User: My target is an ABC transporter domain-containing protein, possibly just one domain of it.

Target sequence: MVFQGFNLLSRRTVYGNVALPLEIAGVAKAEIPARVERLLALVGLEHLRDRYPSQISGGQKQRVGIARALANNPDVLLSDEATSALDPETTHNILALLRDINRKTGVTVVMITHQMEVVRERA

Starting minibinder, 76 residues: QYYSLPNRLTIELPADSPNARKIADVIREYFRRNHPDIDVTIRVIRVGGRKVYRITLVRRDDDDDDDPTHRIFIIQ

Modelled complex:
């Protein structure tokens, strides 16, 4: 079970932020690049791997947080969109991303939001 | 799959669904930390002979018209 609502480390790149949980878990150094690249591809950020949090949008920061939260293969991901202060269009795109991640990985997602347009049924 | 919380919301999760208890725990902990004005209780009940987790969220103070509506999506 992993909460996804905490701030990125400003002194680490996108890659470095996603790699951190793997480093803490003691994943072999030789395996980390491939796992981080897969996580970045999952959230569509492979082209921003060397950027820092100050160089990316709020929606891109949210995607980095999601990738970081998924690093150790949690059973449940909580995405806190209610406190992220993102615009409705960005929040809608995050919902679409989370549905895609569930489809590809099977992770259970709990998403919390204030946005009415994001909650529109897309069955 | 879509839930909204103006003043009171009840979510029922079949106990045999994937991660049902973890989902209930995650929702309760999130609101305890971030929205202490919302009380969350989890009960185990039987509905039609089937075990269910019932998550009840109640906003304690509803006299502020500017309070945001929370929506909860569960994607399994």
């Amino acid at each position: 079970m992993v909460f996804q609502g905490f701030n990125l480390l400003s002194r680490r790149t996108v890659y470095g932020n996603v790699a951190l949980p793997l480093e803490i878990a003691g994943v072999a150094k030789a395996e980390i690049p491939a796992r981080v690249e897969r996580l970045l591809a999952l959230v569509g950020l492979e082209h921003l791997r060397d950027r820092y949090p100050s160089q990316i949008s709020g929606g891109q920061k949210q995607r980095v947080g999601i990738a970081r939260a998924l690093a150790n293969n949690p059973d449940v991901l909580l995405s806190d969109e209610a406190t992220s202060a993102l615009d409705p269009e960005t929040t809608h795109n995050i919902l679409a991303l989370l549905r895609d991640i569930n489809r590809k990985t099977g992770v259970t997602v709990v998403m919390i939001t204030h946005q009415m347009e994001v909650v529109r049924e897309r069955a | 799959q879509y839930y909204s919380l103006p003043n009171r919301l009840t979510i029922e999760l079949p106990a045999d669904s994937p991660n049902a208890r973890k989902i209930a725990d995650v929702i309760r902990e999130y609101f305890r930390r971030n929205h202490p004005d919302i009380d969350v209780t989890i009960r185990v009940i039987r509905v039609g002979g089937r075990k269910v987790y019932r998550i009840t969220l109640v906003r304690r103070d509803d006299d502020d018209d500017d309070d945001p509506t929370h929506r909860i999506f569960i994607i399994q």

Where does the binder sit?

Reply: Its first helix lies across target strand residues V76, L78, V110 and I112. Its fifth strand pairs with the target strand from V109 to T113, beside a target helix bearing L95, L98, R99 and N102. These structures and all effects on binding are computed estimates, plausible but unmeasured.

User: Binder R71 touches target M116 and shares a backbone hydrogen bond with T113. Tell me whether R71P affects binding.

Reply: It seems to: predicted binding weakens sharply, and no reliable complex emerges. Proline lacks a backbone NH and fits strands poorly, so it probably disrupts the pairing.

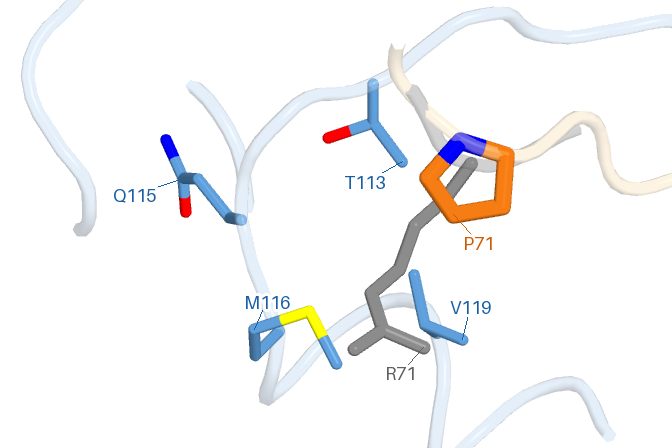
R71P, with the old side chain gray, the new one orange, and target T113, Q115, M116 and V119 blue. Throughout, dashed lines are the polar contacts of just the one model drawn; some don't hold up in repeat predictions, and the text doesn't count them.

User: Binder K22 forms a salt bridge with target D75, I27 touches target V110, and I75 rests against target L98, R99, N102 and V109. Is binding lost with K22Q, I27M and I75T?

Reply: Yes, predicted binding declines steeply. Q22 trades the salt bridge for a hydrogen bond, and M27 only grazes target V110. T75 hydrogen-bonds to target N102 and V109 but leaves L98 and R99. Reduced nonpolar packing and lost charge pairing could both contribute.

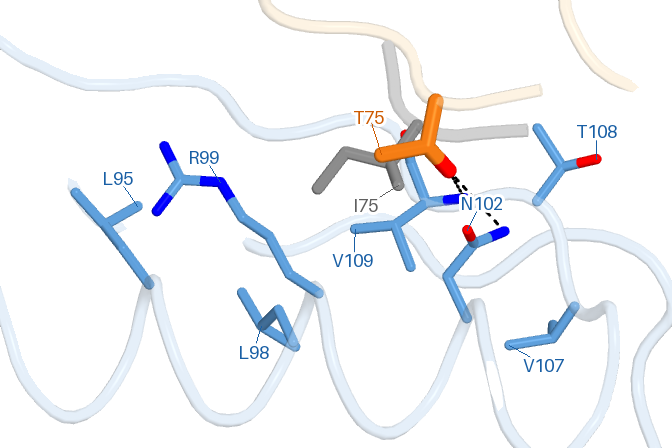
I75T beside target L95, L98, R99, N102 and V109.

User: Binder loop residue P68 leans on target H114. Gain, loss or no change from P68D?

Reply: No change is predicted. Aspartate also touches H114, suggesting this contact doesn't require proline.

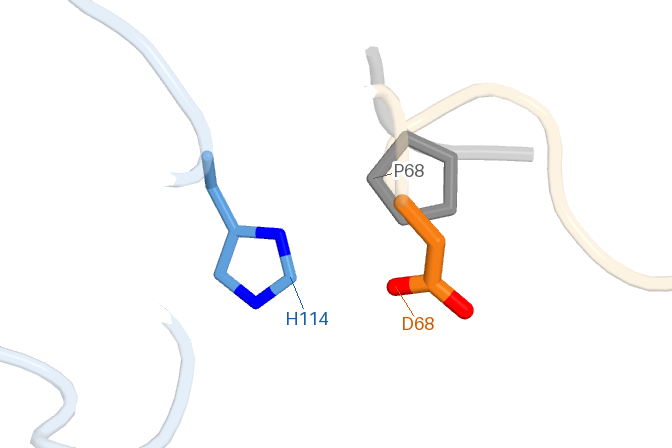
P68D beside target H114.

User: Binder Y2 skims target V119 through R122, K22 pairs with target D75, and Y30 contacts target L78 and I112 while hydrogen-bonding to D80. Do Y2F, K22Y and Y30E affect binding?

Reply: They seem to: modelled binding is far weaker, with no dependable placement. Y30E may put a negative charge near target D80, though this mutant cannot single out one substitution.

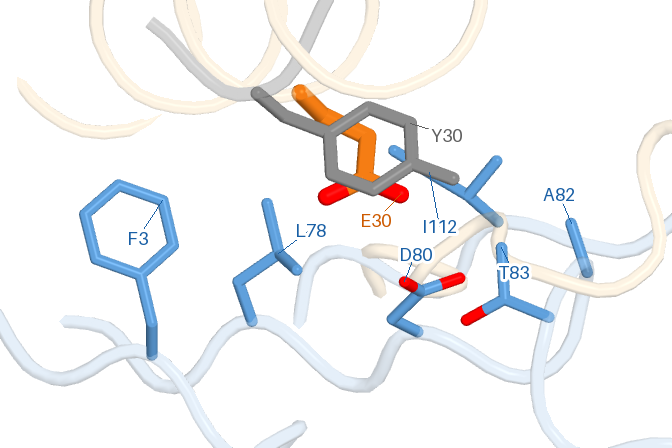
Y30E, overlaid on the earlier pose, near target L78, D80 and I112.

User: Binder I72, in the pairing strand, only brushes target V110, M111 and I112. Is binding lost with I72A?

Reply: Yes, predicted binding falls greatly, and the complex becomes uncertain. Such light contacts don't explain that. Perhaps branched isoleucine supports the strand or the binder's fold better than alanine.

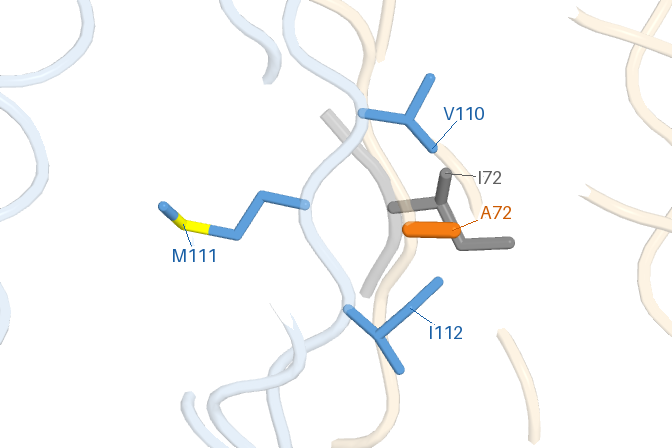
I72A near target V110, M111 and I112.

User: Binder F73 contacts target L95, M111 and V119, and pairs with M111's backbone. Gain, loss or no change from F73Y?

Reply: No change is expected. Tyrosine keeps the pairing and touches target L95, M111 and T113, so there seems to be room for its hydroxyl.

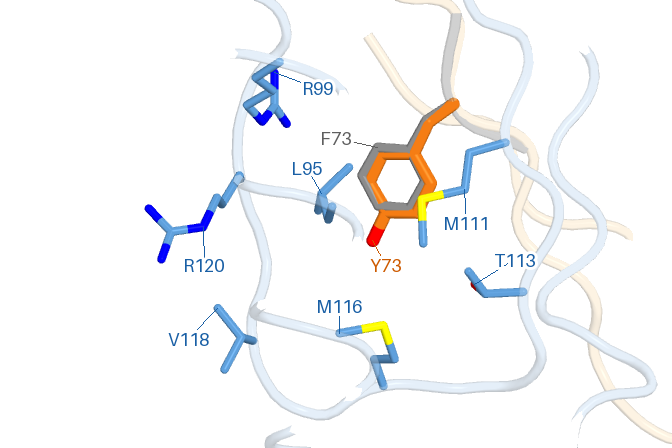
F73Y among target L95, M111 and T113.

User: Binder E29 touches target F3, Y30 meets target L78, D80 and I112, and I72 grazes the target strand. Tell me whether E29W, Y30K and I72M affect binding.

Reply: Apparently so: predicted binding is much weaker, without a trustworthy pose. Losing the ring at 30 or the branching at 72 could be responsible, and the bulky tryptophan can't be excluded.

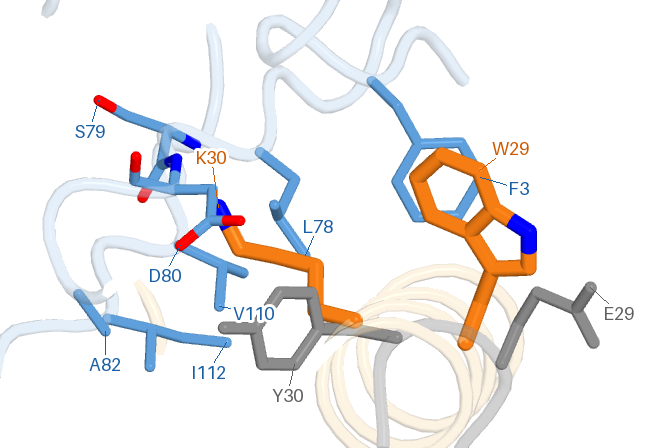
Y30K and E29W, overlaid on the earlier pose, near target F3, L78, D80 and I112.

User: Binder T69, just before the pairing strand, lightly touches target T113 and H114. Is binding lost with T69V?

Reply: No, a gain is predicted, and this mutant becomes the best design so far, carrying V69 forward. Valine makes the same faint contacts, which leaves the gain unexplained. Replacing a hydroxyl with a methyl might steady the entry to the strand.

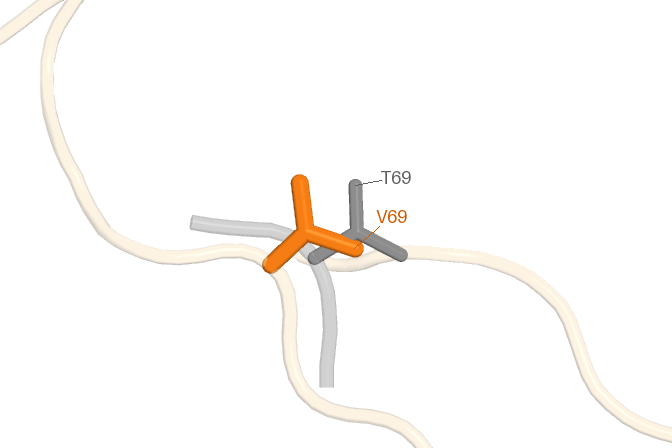
T69V, with no target residue close enough to draw.

User: In that design, F73 touches target L95 and pairs with M111, I74 skims target V109, and Q76 contacts target T108. Gain, loss or no change from F73M, I74T and Q76D?

Reply: A large predicted loss, with no convincing pose. Removing a ring while making the strand's end more polar may loosen it, but the individual effects are unresolved.

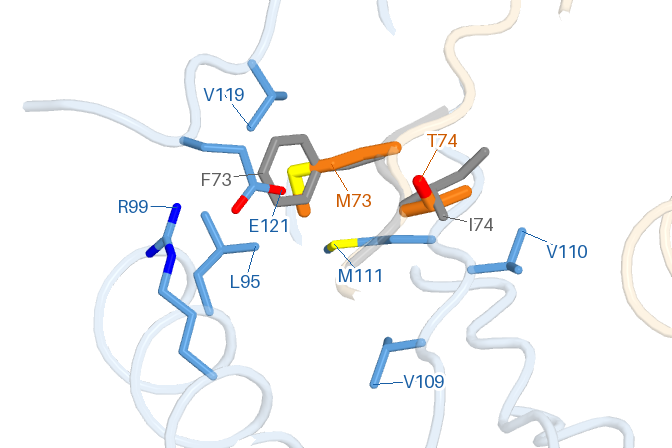
F73M and I74T near target L95, V109 and M111.

User: Binder loop residue D66 has no consistent target contact. Does D66G affect binding?

Reply: It doesn't appear to in the prediction. Glycine makes no lasting contact either, probably because this position lies outside the interface.

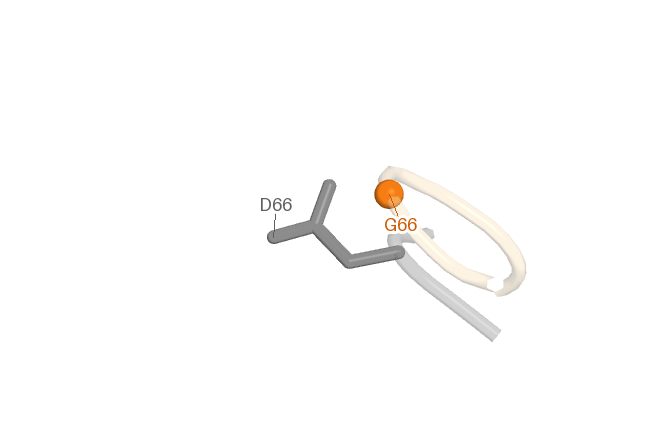
D66G, with no target residue in drawing range.

User: Binder Q1 is off the interface, while F73 meets target L95 and M111, and I74 brushes target V109. Is binding lost with Q1S, F73Y and I74V?

Reply: Yes, modelled binding declines. Y73 shifts its packing from target L95 to M111 and T113, and V74 grazes target V109 and E121. Binder F31 and H70 lose target I112 and H114, respectively. F73Y alone is tolerated in the starting design, so I74V or the combination may be responsible.

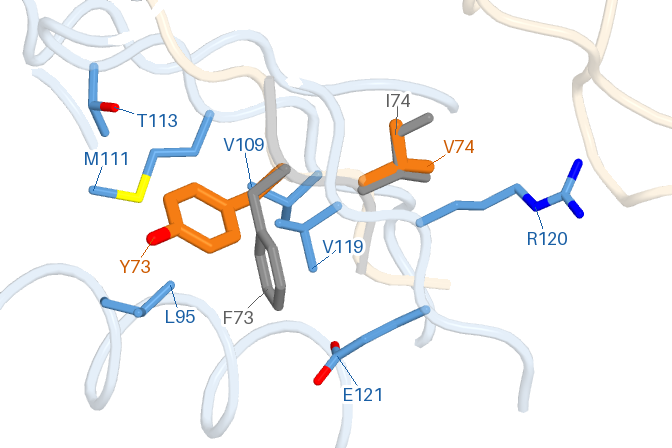
F73Y and I74V near target L95, V109, M111 and T113.

User: Gain, loss or no change from Q1L, at the binder's free N-terminus?

Reply: No change is computed. Leucine finds no stable partner, so its nonpolar surface presumably goes unused.

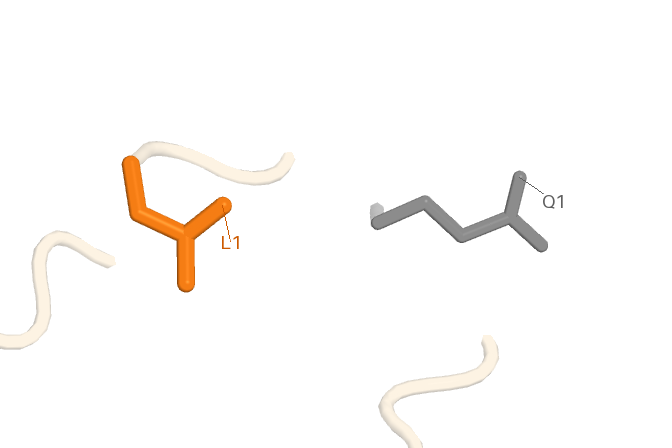
Q1L, with the old binder overlaid on the new pose and no target residue nearby.

User: Binder I75 nestles against target L98, R99, N102 and V109. Tell me whether I75R affects binding.

Reply: It seems to: predicted binding weakens. Arginine keeps the backbone pairing and hydrogen-bonds to target N102, but stops packing against L98, R99 and V109. A charged group probably suits this partly nonpolar pocket poorly, especially beside positive R99.

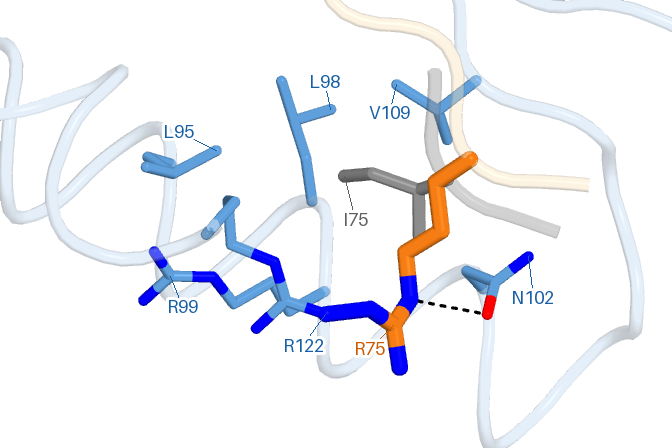
I75R among target L98, R99, N102 and V109.

User: Binder helix residue E29 has no persistent target contact in the best design so far. Is binding lost with E29D?

Reply: No, it's predicted to be preserved. Aspartate keeps the charge and likewise stays unengaged, so the shortening probably costs little.

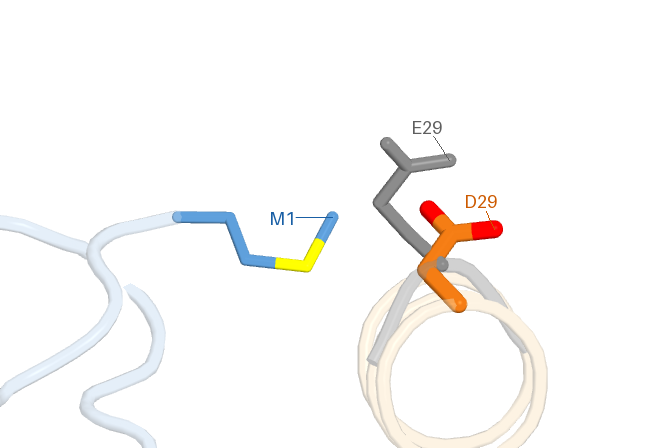
E29D near target M1.

User: Binder F73 rests on target L95 and pairs with M111. Gain, loss or no change from F73E?

Reply: A predicted loss. Glutamate keeps the pairing and forms a salt bridge with target R99, but leaves L95. Binder F31 and I75 lose target I112 and L98, respectively, and H70 loses its hydrogen bond to target H114. The salt bridge apparently cannot replace aromatic packing.

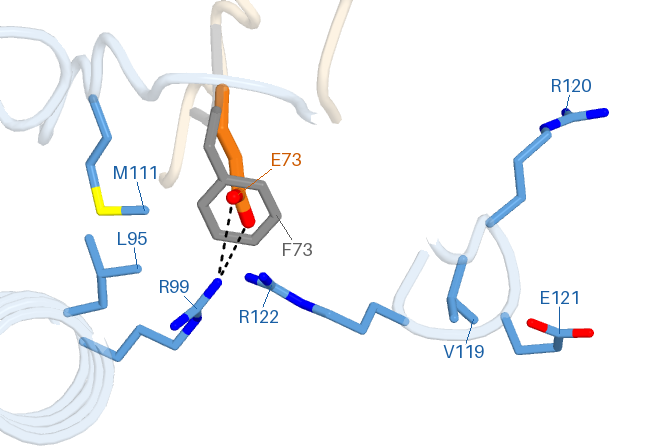
F73E near target L95, R99 and M111.

User: Binder Q1 has no regular target partner. Does Q1R affect binding?

Reply: It doesn't appear to: predicted binding is similar. Arginine also finds no steady partner, suggesting its charge is too remote to matter.

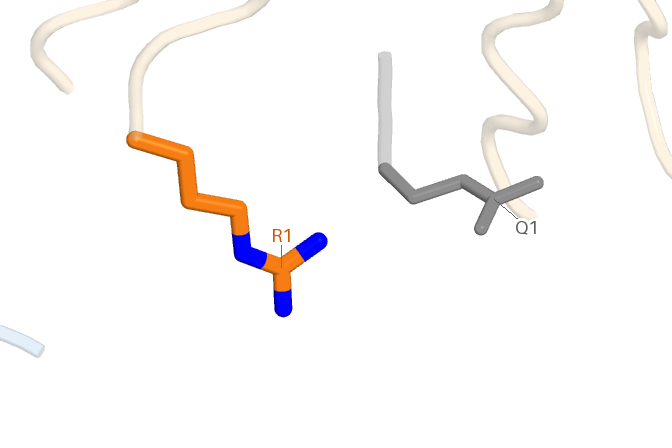
Q1R, with the old binder overlaid on the new pose and no target residue nearby.

User: Binder V26 touches target M1 and L78, R71 pairs with target T113, and I75 contacts target L98, R99, N102 and V109. Is binding lost with V26I, R71H and I75F?

Reply: No, predicted binding improves, making this the best design so far. I26 adds target V76. H71 keeps the backbone pairing and lies against target T113, H114 and M116. F75 retains isoleucine's partners, reaches target L95 and hydrogen-bonds through its backbone to N102. Fuller packing probably helps, though no one substitution can take the credit.

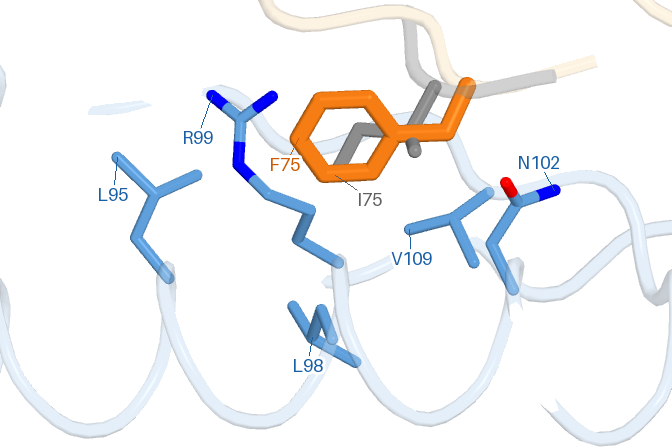
I75F among target L95, L98, R99, N102 and V109.

User: Binder Y2 and D63 lack steady target contacts here, while H70 touches and hydrogen-bonds to target H114. Gain, loss or no change from Y2H, D63H and H70F?

Reply: No change is predicted, so they aren't kept. F70 exchanges target H114 for A82, H2 reaches target V119, and H71 stops packing against target T113. The gains and losses may cancel.

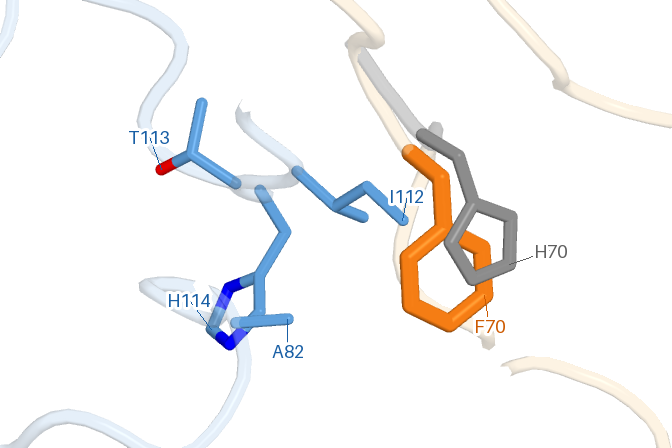
H70F near target A82, I112, T113 and H114.

User: Which design is best overall?

Reply: The one carrying V26I, T69V, R71H and I75F. It has a confidently modelled interface and is predicted to bind far better than the start.

Final sequence: QYYSLPNRLTIELPADSPNARKIADIIREYFRRNHPDIDVTIRVIRVGGRKVYRITLVRRDDDDDDDPVHHIFIFQ

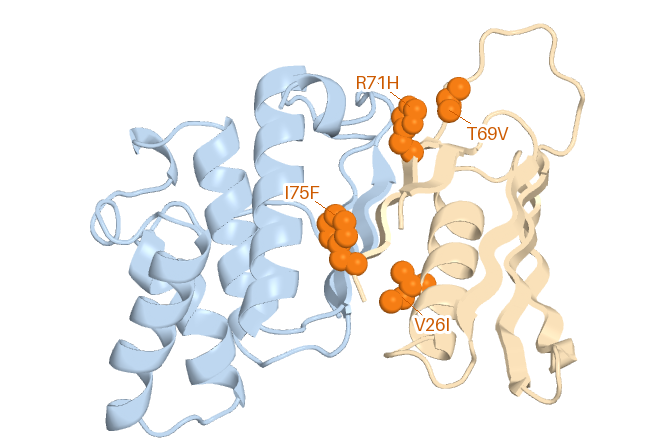
The final complex, with the target pale blue, the binder pale orange and side chains that differ from the start as orange spheres.

User: What does this target want from a binder?

Reply: The predictions favor an intact strand whose positions 71, 73 and 75 pair with target T113, M111 and V109. They favor an aromatic ring at 73 and a large nonpolar side chain at 75, facing target L95 and L98. Isoleucine at 72 and valine at 69 are preferred despite modest contact. Binder I26, H71 and F75 are supported only as a group.

On the binder's helix, the favored design lays nonpolar I23, I26 and F31 across the target's sheet. Binder N19, K22 and Y30 add polar links to target T108, D75 and D80, though none is tested alone. Binder positions 1, 29, 66 and 68 tolerate the single substitutions tried.

The predictions argue against proline at 71, alanine at 72, glutamate at 73 and arginine at 75 and, less certainly, against a charge at 30. Beside the target's helix, they favor keeping nonpolar packing over trading it for a new hydrogen bond or salt bridge.